# Substitutions in a nanobody against endoribonuclease L-PSP

The target was endoribonuclease L-PSP from Desulfovibrionaceae.

Target sequence: MEFINSPECSEVIGPYSHCVKAGNTYYICGQVPFHPVSGQVVGATIKEQAFQTLFNLKLVLDAAGLDITDIAKTTVFLTSMDDFNDFNEVYAEFMGDHRPARLCLGASEIAHGCLLEMDAVAYKE

Starting nanobody, numbered sequentially rather than by an antibody scheme: QLQLVETGGGLVKPGGSLRLSCVVSGFNIRMYEMAWVRQAPGKELEWVSSIASLIGLTYYEDSVKGRFTISTDNAKNTLYLQMSSLKPEDTAVYYCARGIGPGTYNVEYFDHWGQGTQVTVSS

A model of the two together, with the target as the first chain:
Amino acid sequence: MEFINSPECSEVIGPYSHCVKAGNTYYICGQVPFHPVSGQVVGATIKEQAFQTLFNLKLVLDAAGLDITDIAKTTVFLTSMDDFNDFNEVYAEFMGDHRPARLCLGASEIAHGCLLEMDAVAYKE
Amino acid sequence: QLQLVETGGGLVKPGGSLRLSCVVSGFNIRMYEMAWVRQAPGKELEWVSSIASLIGLTYYEDSVKGRFTISTDNAKNTLYLQMSSLKPEDTAVYYCARGIGPGTYNVEYFDHWGQGTQVTVSS
């Protein structure tokens, strides 16, 4: 297995990597709306936090040599399902015509008071 | 190679208008927060306006609200700043910049910059 960390993302603090490549499958760690440099939560609204979270996902994809269209699955946690439609609007803009498998659930709490966290699994031959 | 190229600066009388353009190559502006930052003679860099195209949000420094409009043409990968009701205090070199993350107003968090275009507002 190959362990991949993005120099553009916030530092990994803990026993995990930004991305693990196992054969042709890439497992991307949970992304939260932390600023890549300051490490602080960015945005007061779900749309702003979703933008930062998806931006951070894109930074990890770039470090792994992947495109958005290589994403096979996303898993999304929202602290309130009332935010789903606004989140989904940002997610749809990010994905364009791409349609990965998706799980989206409510969670009681996410670290540092974040409104969302999401991970991804990608595949590239 | 990343490039940001500003055009549209010039000399204009107080109360006038200018439209700045920034043509970007090497990355897709839709995926980034893009900004205009200015530097008046003898002053520090001052953030002016930002746009996060993916979420359709724009942000303005207080002194330009209602006078300046930031926009993008994502098909042309081009950032714009429409400036109206210009004042002598708006005289500066205006830079197009790319943010390292959404929602940044701190110029320290811009990682790529254009060469700048001079705007002079004078009688």
């Amino acid at each position: 297995m190959e362990f991949i960390n993005s120099p553009e993302c916030s530092e990994v603090i803990g026993p995990y990597s930004h991305c693990v490549k196992a054969g042709n499958t890439y497992y991307i760690c949970g992304q939260v709306p932390f600023h890549p440099v300051s490490g602080q939560v960015v945005g007061a609204t779900i749309k702003e936090q979703a933008f930062q979270t998806l931006f951070n996902l894109k930074l990890v994809l770039d470090a792994a040599g992947l495109d958005i269209t290589d994403i096979a699955k996303t898993t999304v946690f929202l602290t309130s399902m009332d935010d789903f439609n606004d989140f989904n609007e940002v997610y749809a803009e990010f994905m364009g015509d791409h349609r990965p498998a998706r799980l989206c659930l409510g969670a009681s709490e996410i670290a540092h008071g974040c409104l969302l966290e999401m991970d991804a699994v990608a595949y590239k031959e | 190679q990343l490039q940001l190229v500003e055009t549209g600066g010039g000399l204009v009388k107080p109360g006038g208008s200018l439209r700045l353009s920034c043509v970007v190559s090497g990355f897709n502006i839709r995926m980034y927060e893009m900004a205009w930052v200015r530097q008046a003679p003898g002053k520090e860099l001052e953030w002016v306006s930002s746009i996060a195209s993916l979420i359709g949000l724009t942000y303005y420094e207080d002194s330009v609200k209602g006078r300046f409009t930031i926009s993008t043409d994502n098909a042309k990968n081009t950032l714009y700043l429409q400036m109206s009701s210009l004042k002598p205090e708006d005289t500066a070199v205006y830079y197009c910049a790319r943010g390292i993350g959404p929602g940044t107003y701190n110029v320290e968090y811009f990682d790529h910059w254009g060469q700048g275009t001079q705007v002079t507002v004078s009688s």

Every structure and every effect on binding described here was computed, and none was measured in an experiment.

## Round 1: M31->L

The binder carrying M31->L was predicted to bind about as well as the starting design, which remained the template, the best design so far. In CDR1, M31 had rested against the target's F94, whereas leucine lay against the target's I68. Trading one hydrophobic contact for another apparently made little difference.

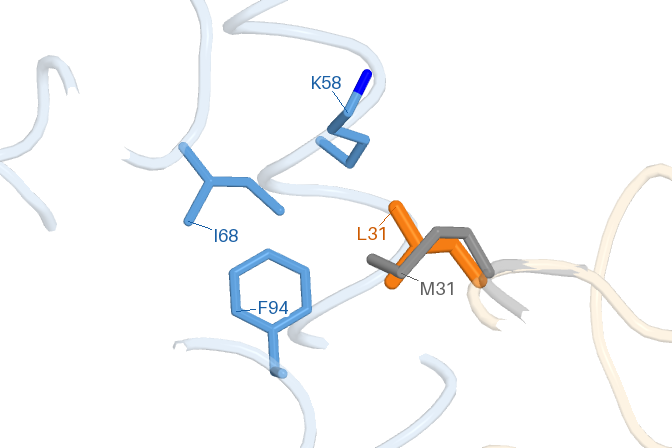
M31->L near target K58, I68 and F94, with the old side chain in gray, the new one in orange and target residues in blue. Dashes in these pictures mark polar contacts in a single prediction; the description keeps to bonds found in a majority of the models.

## Round 2: E33->T, L54->K, I55->L and G101->A

Tested together, E33->T, L54->K, I55->L and G101->A came out level with the template in the prediction and were not kept. The binder adopted a different pose. In CDR2, L54 had touched target F51, E93 and F94, while K54 formed salt bridges with target E8 and D62 and lay along F55, K58 and L59. Binder residue 55 kept target F51 but exchanged K47, E48 and V90 for F55, K58 and F94.

The new A101 met target E48, and T33 only grazed target F51, as the glutamate had. The new contacts may have offset those lost.

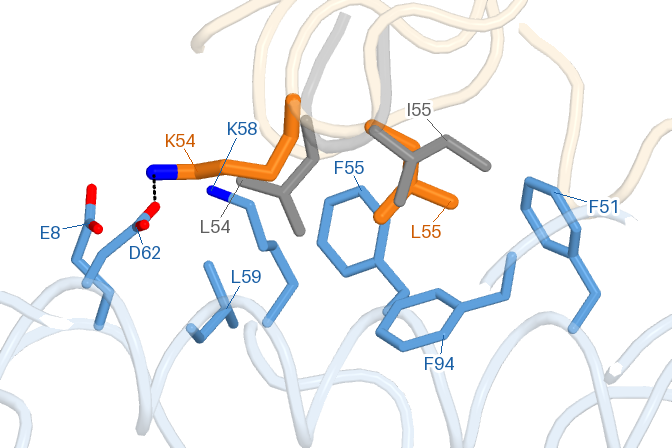
I55->L and L54->K, with the old binder laid onto the new pose, among target E8, F51, F55, K58, L59, D62 and F94.

## Round 3: P102->T

P102->T in the binder was expected to raise affinity for the target, and this design became the template. Both residues at this CDR3 position packed against target F51 and Q52, but threonine added a backbone hydrogen bond to Q52. Proline restricts the backbone and has no amide hydrogen, so replacing it plausibly freed the loop to make that bond.

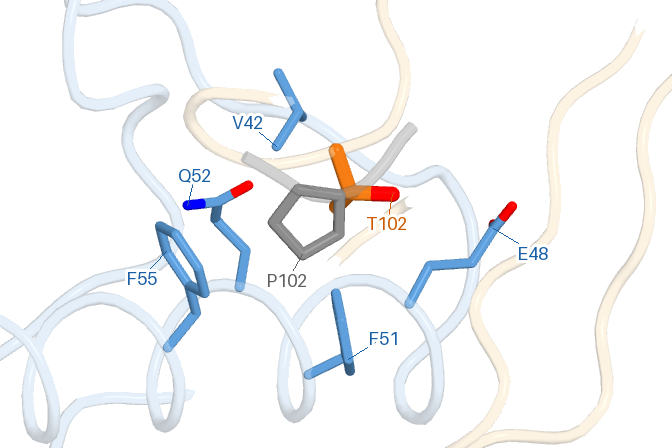
P102->T beside target V42, E48, F51, Q52 and F55.

## Round 4: G103->A

Following G103->A, modelled binding to the target was enhanced, and the substitution was carried forward. Neither glycine nor alanine at this CDR3 position made a lasting contact with the target. Elsewhere, binder E33 gained packing against target F51, binder L54 against target V90, and binder I100 against target H35, while binder T102 lost its packing against target F51 and Q52. Alanine allows fewer backbone conformations than glycine, so it may have helped indirectly by shaping the loop.

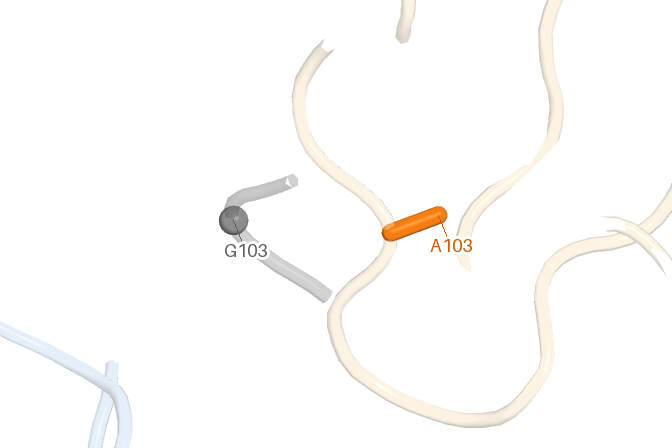
G103->A, with the old binder laid onto the new pose and no target residue near enough to draw.

## Round 5: R30->K and L54->F

The binder carrying R30->K and L54->F was predicted to underperform the template and was set aside. In CDR1, the hydrogen bond from R30 to the backbone of target E93 gave way to a salt bridge between K30 and the same glutamate. Binder F54 touched the same target residues as leucine had (F51, V90, E93 and F94), but its neighbour I55 lost contact with target K47. Either the missing hydrogen bond or the bulkier ring could have been responsible, and neither substitution was tried alone.

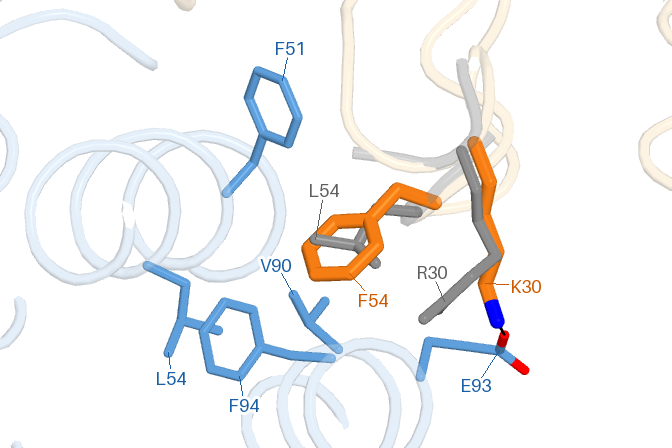
Binder L54->F and R30->K near the target's F51, L54, V90, E93 and F94.

## Round 6: G99->R and Y109->I

When G99->R and Y109->I were modelled, they came out far behind the template, and both were dropped. In CDR3, G99 had only brushed target F55, while Y109 had lain against H35 and V37 in a target loop. The variant could not be placed reliably on the target, so there were no new contacts to interpret. Crowding by arginine and loss of the aromatic ring were both possible causes.

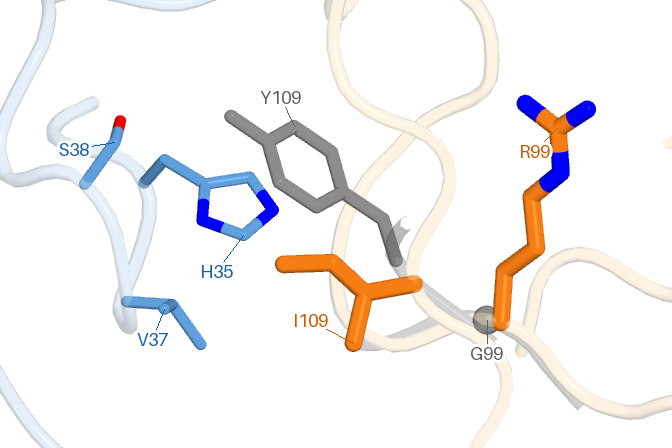
Y109->I and G99->R with target H35, V37 and S38.

## Round 7: M31->F

M31->F was expected to leave affinity for the target intact, and the template kept its methionine. In this template, binder M31 already reached both I68 and F94 of the target, and phenylalanine met the same pair. As with leucine earlier, the site seemed to accept a different hydrophobic shape without rewarding it.

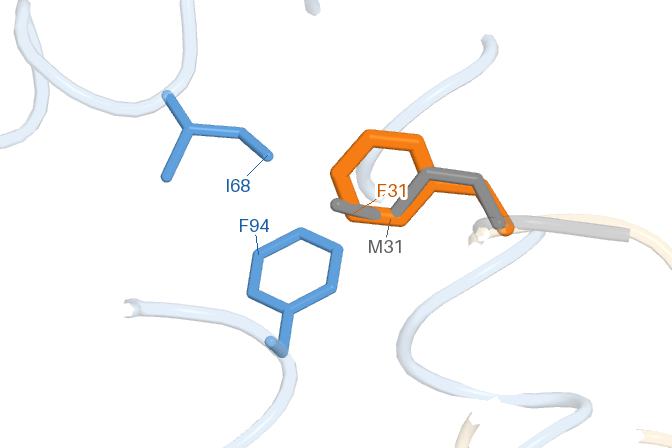
M31->F beside target I68 and F94.

## Round 8: M31->F and L57->E

Following M31->F and L57->E, predicted binding was essentially unaltered, so the template stood. Binder F31 now lay against target K58 as well as I68 and F94. In CDR2, L57 had made only glancing contact with target E48, and E57 had no consistent partner. Its position at the edge of the interface may explain why a charge was tolerated there.

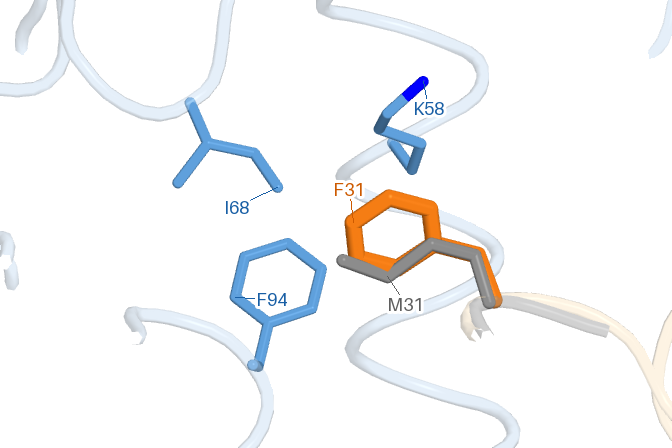
M31->F beside target K58, I68 and F94.

## Round 9: E33->V and T102->Y

The binder carrying E33->V and T102->Y was predicted to outperform the template and replaced it. Binder T102 had touched target V42 and formed hydrogen bonds with H35 and Q52. Tyrosine spread across target V42, G43, E48, F51 and Q52, kept the backbone hydrogen bond to Q52 and added a hydrogen bond to E48. In CDR1, V33 lay against target F51 as glutamate had, but without placing a charge beside the ring.

Some contacts were lost, including the hydrogen bond from binder Y59 to target E48 and the packing of binder I100 against target P36. The broader tyrosine contact and the nonpolar valine could each have outweighed these losses, but their shares were not separated.

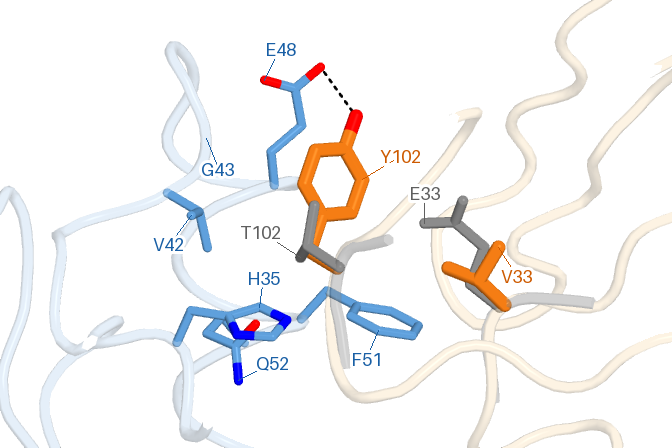
T102->Y and E33->V among target H35, V42, G43, E48, F51 and Q52.

## Round 10: I55->V

Tested alone, I55->V came out behind the template in predicted binding and was not kept. Binder I55 had spanned K47, E48, F51 and V90 on the target's helices. Valine, one carbon smaller, no longer reached E48. Binder I100 regained contact with target P36, but that apparently did not make up for the less complete packing by CDR2.

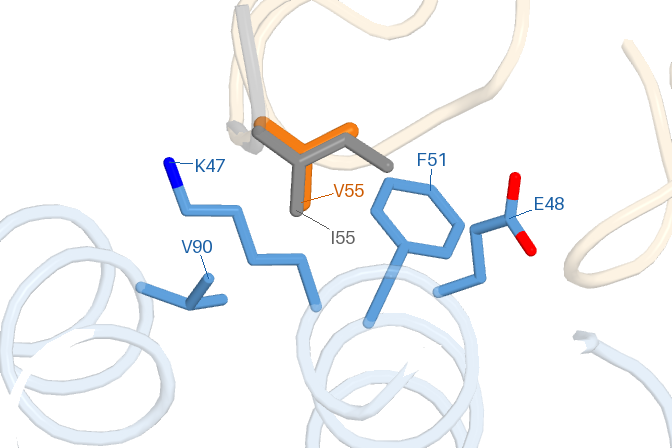
I55->V against target K47, E48, F51 and V90.

## Round 11: L54->D, G101->N, Y102->N and Y109->H

The combination of L54->D, G101->N, Y102->N and Y109->H was expected to lower affinity and was discarded. The pose changed, and binder residue 54 left the patch around target F51, V90 and F94. As aspartate, it formed a salt bridge and a backbone hydrogen bond with target K58, but sat near the like charge of target D62.

In CDR3, N102 retained only target E48 and F51 of the tyrosine's partners, and N101 merely skimmed target V42 and E48. Binder H109 left target H35 and V37 for a faint contact with E48. Together, the polar replacements probably gave up more packing than the new bonds repaid.

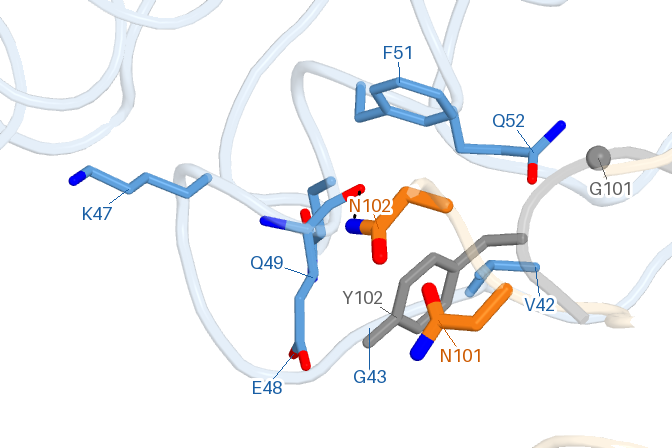
Y102->N and G101->N near target V42, G43, K47, E48, Q49, F51 and Q52.

## Round 12: I100->V

After I100->V, computed binding was about the same, and the template was unchanged. Like isoleucine, valine at this CDR3 position made a backbone hydrogen bond to target H35 and rested against H35 and V37. The extra carbon seemed dispensable here, unlike at binder position 55.

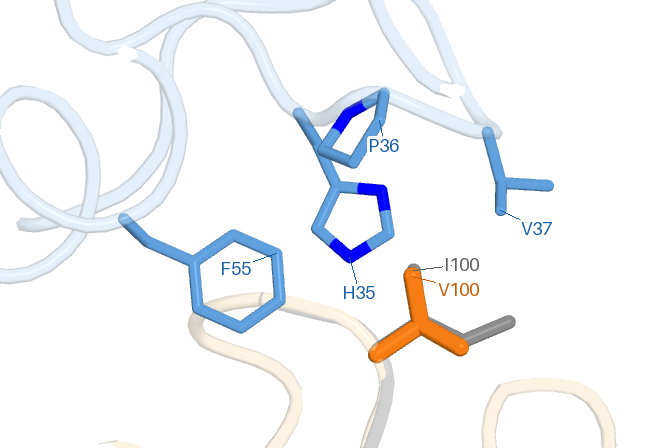
I100->V beside target H35, P36, V37 and F55.

## Round 13: N28->S

The binder carrying N28->S was predicted to match the template, and the substitution was not retained. Neither residue at this CDR1 position held a stable contact with the target, which was consistent with the lack of effect.

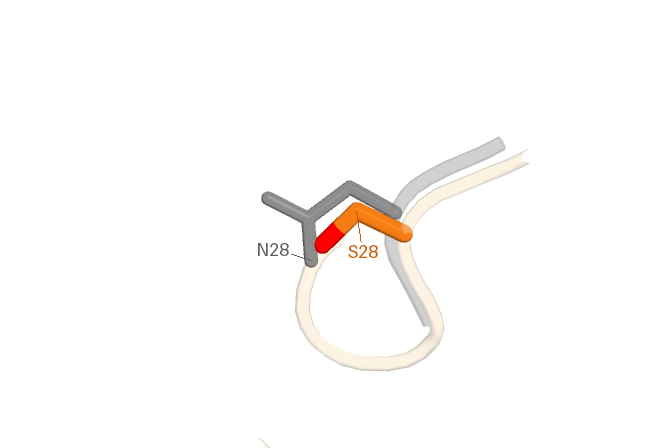
N28->S, with no target residue near enough to draw.

## Round 14: G101->L

When G101->L was modelled, it came out far behind the template, so the glycine stayed. Binder G101 had sat in light contact with target H35, F51, Q52 and F55. Leucine packed against target V42, E48 and F51, and its neighbours also gained contacts: binder I100 with target P36 and F55, and binder Y102 with target H35.

However, binder I100 lost its backbone hydrogen bond to target H35, and binder L54 came away from target V90 and F94. The large side chain probably made room for itself at the expense of more valuable interactions.

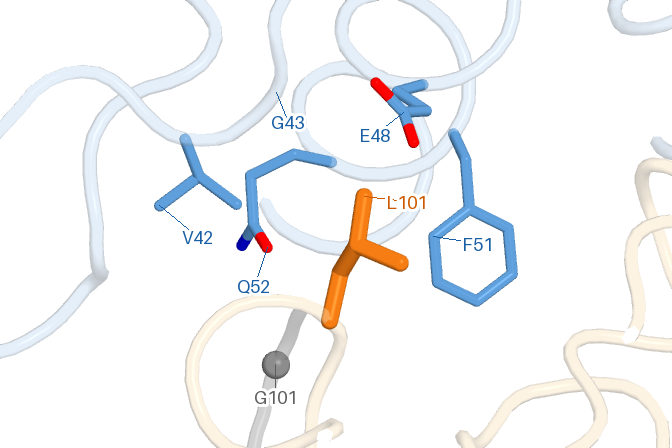
G101->L, with the old binder laid onto the new pose, near target V42, G43, E48, F51 and Q52.

## Round 15: M31->F, L57->E, G99->A and I100->V

Together, M31->F, L57->E, G99->A and I100->V were expected to raise affinity, and all four entered the template. Binder M31 had touched only target F94 in the preceding template, whereas F31 also reached K58 and I68. Binder V100 kept the isoleucine's contacts and added target P36. Binder A99 had no stable target contact, and E57 sat near target E48, a normally unfavorable pairing of negative charges.

Three of these substitutions had made little difference in earlier rounds, and only G99->A was new. Alanine may have steadied CDR3, or small packing gains may have added up, but no variant isolated the cause.

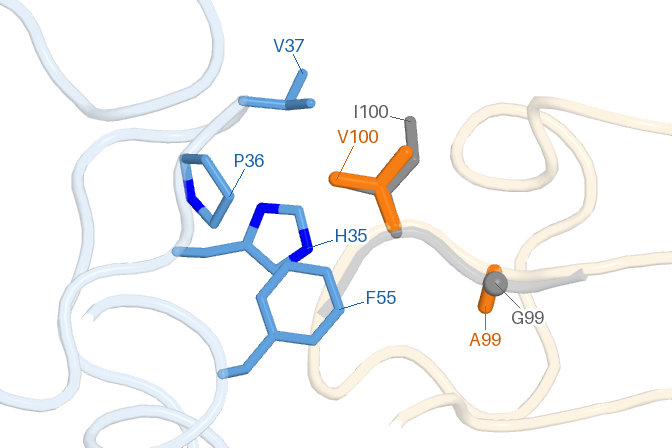
I100->V and G99->A near target H35, P36, V37 and F55.

## Round 16: I55->Y

Following I55->Y, predicted binding was reduced, and the template kept its isoleucine. Tyrosine still touched target K47, E48 and F51 but lost V90, and binder A52 lost contact with target F51. Since the smaller valine had also fallen behind, this site appeared to depend on a close match of size and shape.

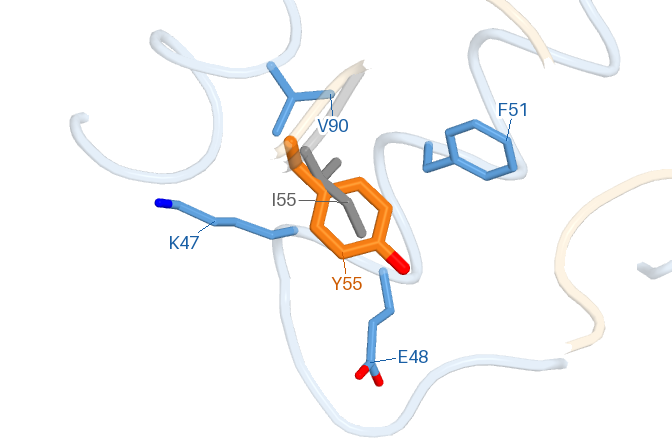
I55->Y against target K47, E48, F51 and V90.

## The final design

The best design was the template from round 15, which was predicted to bind far better than the starting nanobody. It carried M31->F, E33->V, L57->E, G99->A, I100->V, P102->Y (by way of threonine) and G103->A, and its interface was modelled with confidence.

Final sequence: QLQLVETGGGLVKPGGSLRLSCVVSGFNIRFYVMAWVRQAPGKELEWVSSIASLIGETYYEDSVKGRFTISTDNAKNTLYLQMSSLKPEDTAVYYCARAVGYATYNVEYFDHWGQGTQVTVSS

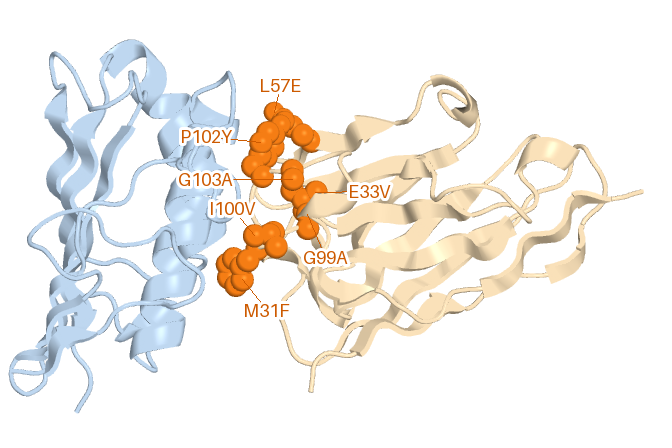
The whole final complex, with the target in pale blue, the binder in pale orange and the side chains that differ from the start as orange spheres.

## What this target wanted from a binder

The predictions favored nonpolar cover for the target's helices, centred on F51. Binder V33, A52, L54, I55 and Y102 all met that ring, and L54 and I55 extended the patch to target V90. Isoleucine was the best fit tried at binder position 55, whereas position 31 accepted methionine, leucine or phenylalanine near target I68 and F94. Binder Y32 covered target F55, and binder R30 bonded to the backbone of target E93.

In CDR3, the favored arrangement had tyrosine at 102, hydrogen-bonded to target E48 and, through the backbone, to Q52. Isoleucine or valine at binder position 100 made a backbone hydrogen bond to target H35 and joined binder Y109 against target H35 and V37. Small residues suited the neighbouring binder positions, with alanine at 99 and 103 and glycine at 101.

The predictions argued against leucine at binder position 101 and against valine or tyrosine at 55. They also disfavored R30->K with L54->F, G99->R with Y109->I, and the joint polar replacement of binder positions 54, 101, 102 and 109, although those results applied only to the combinations.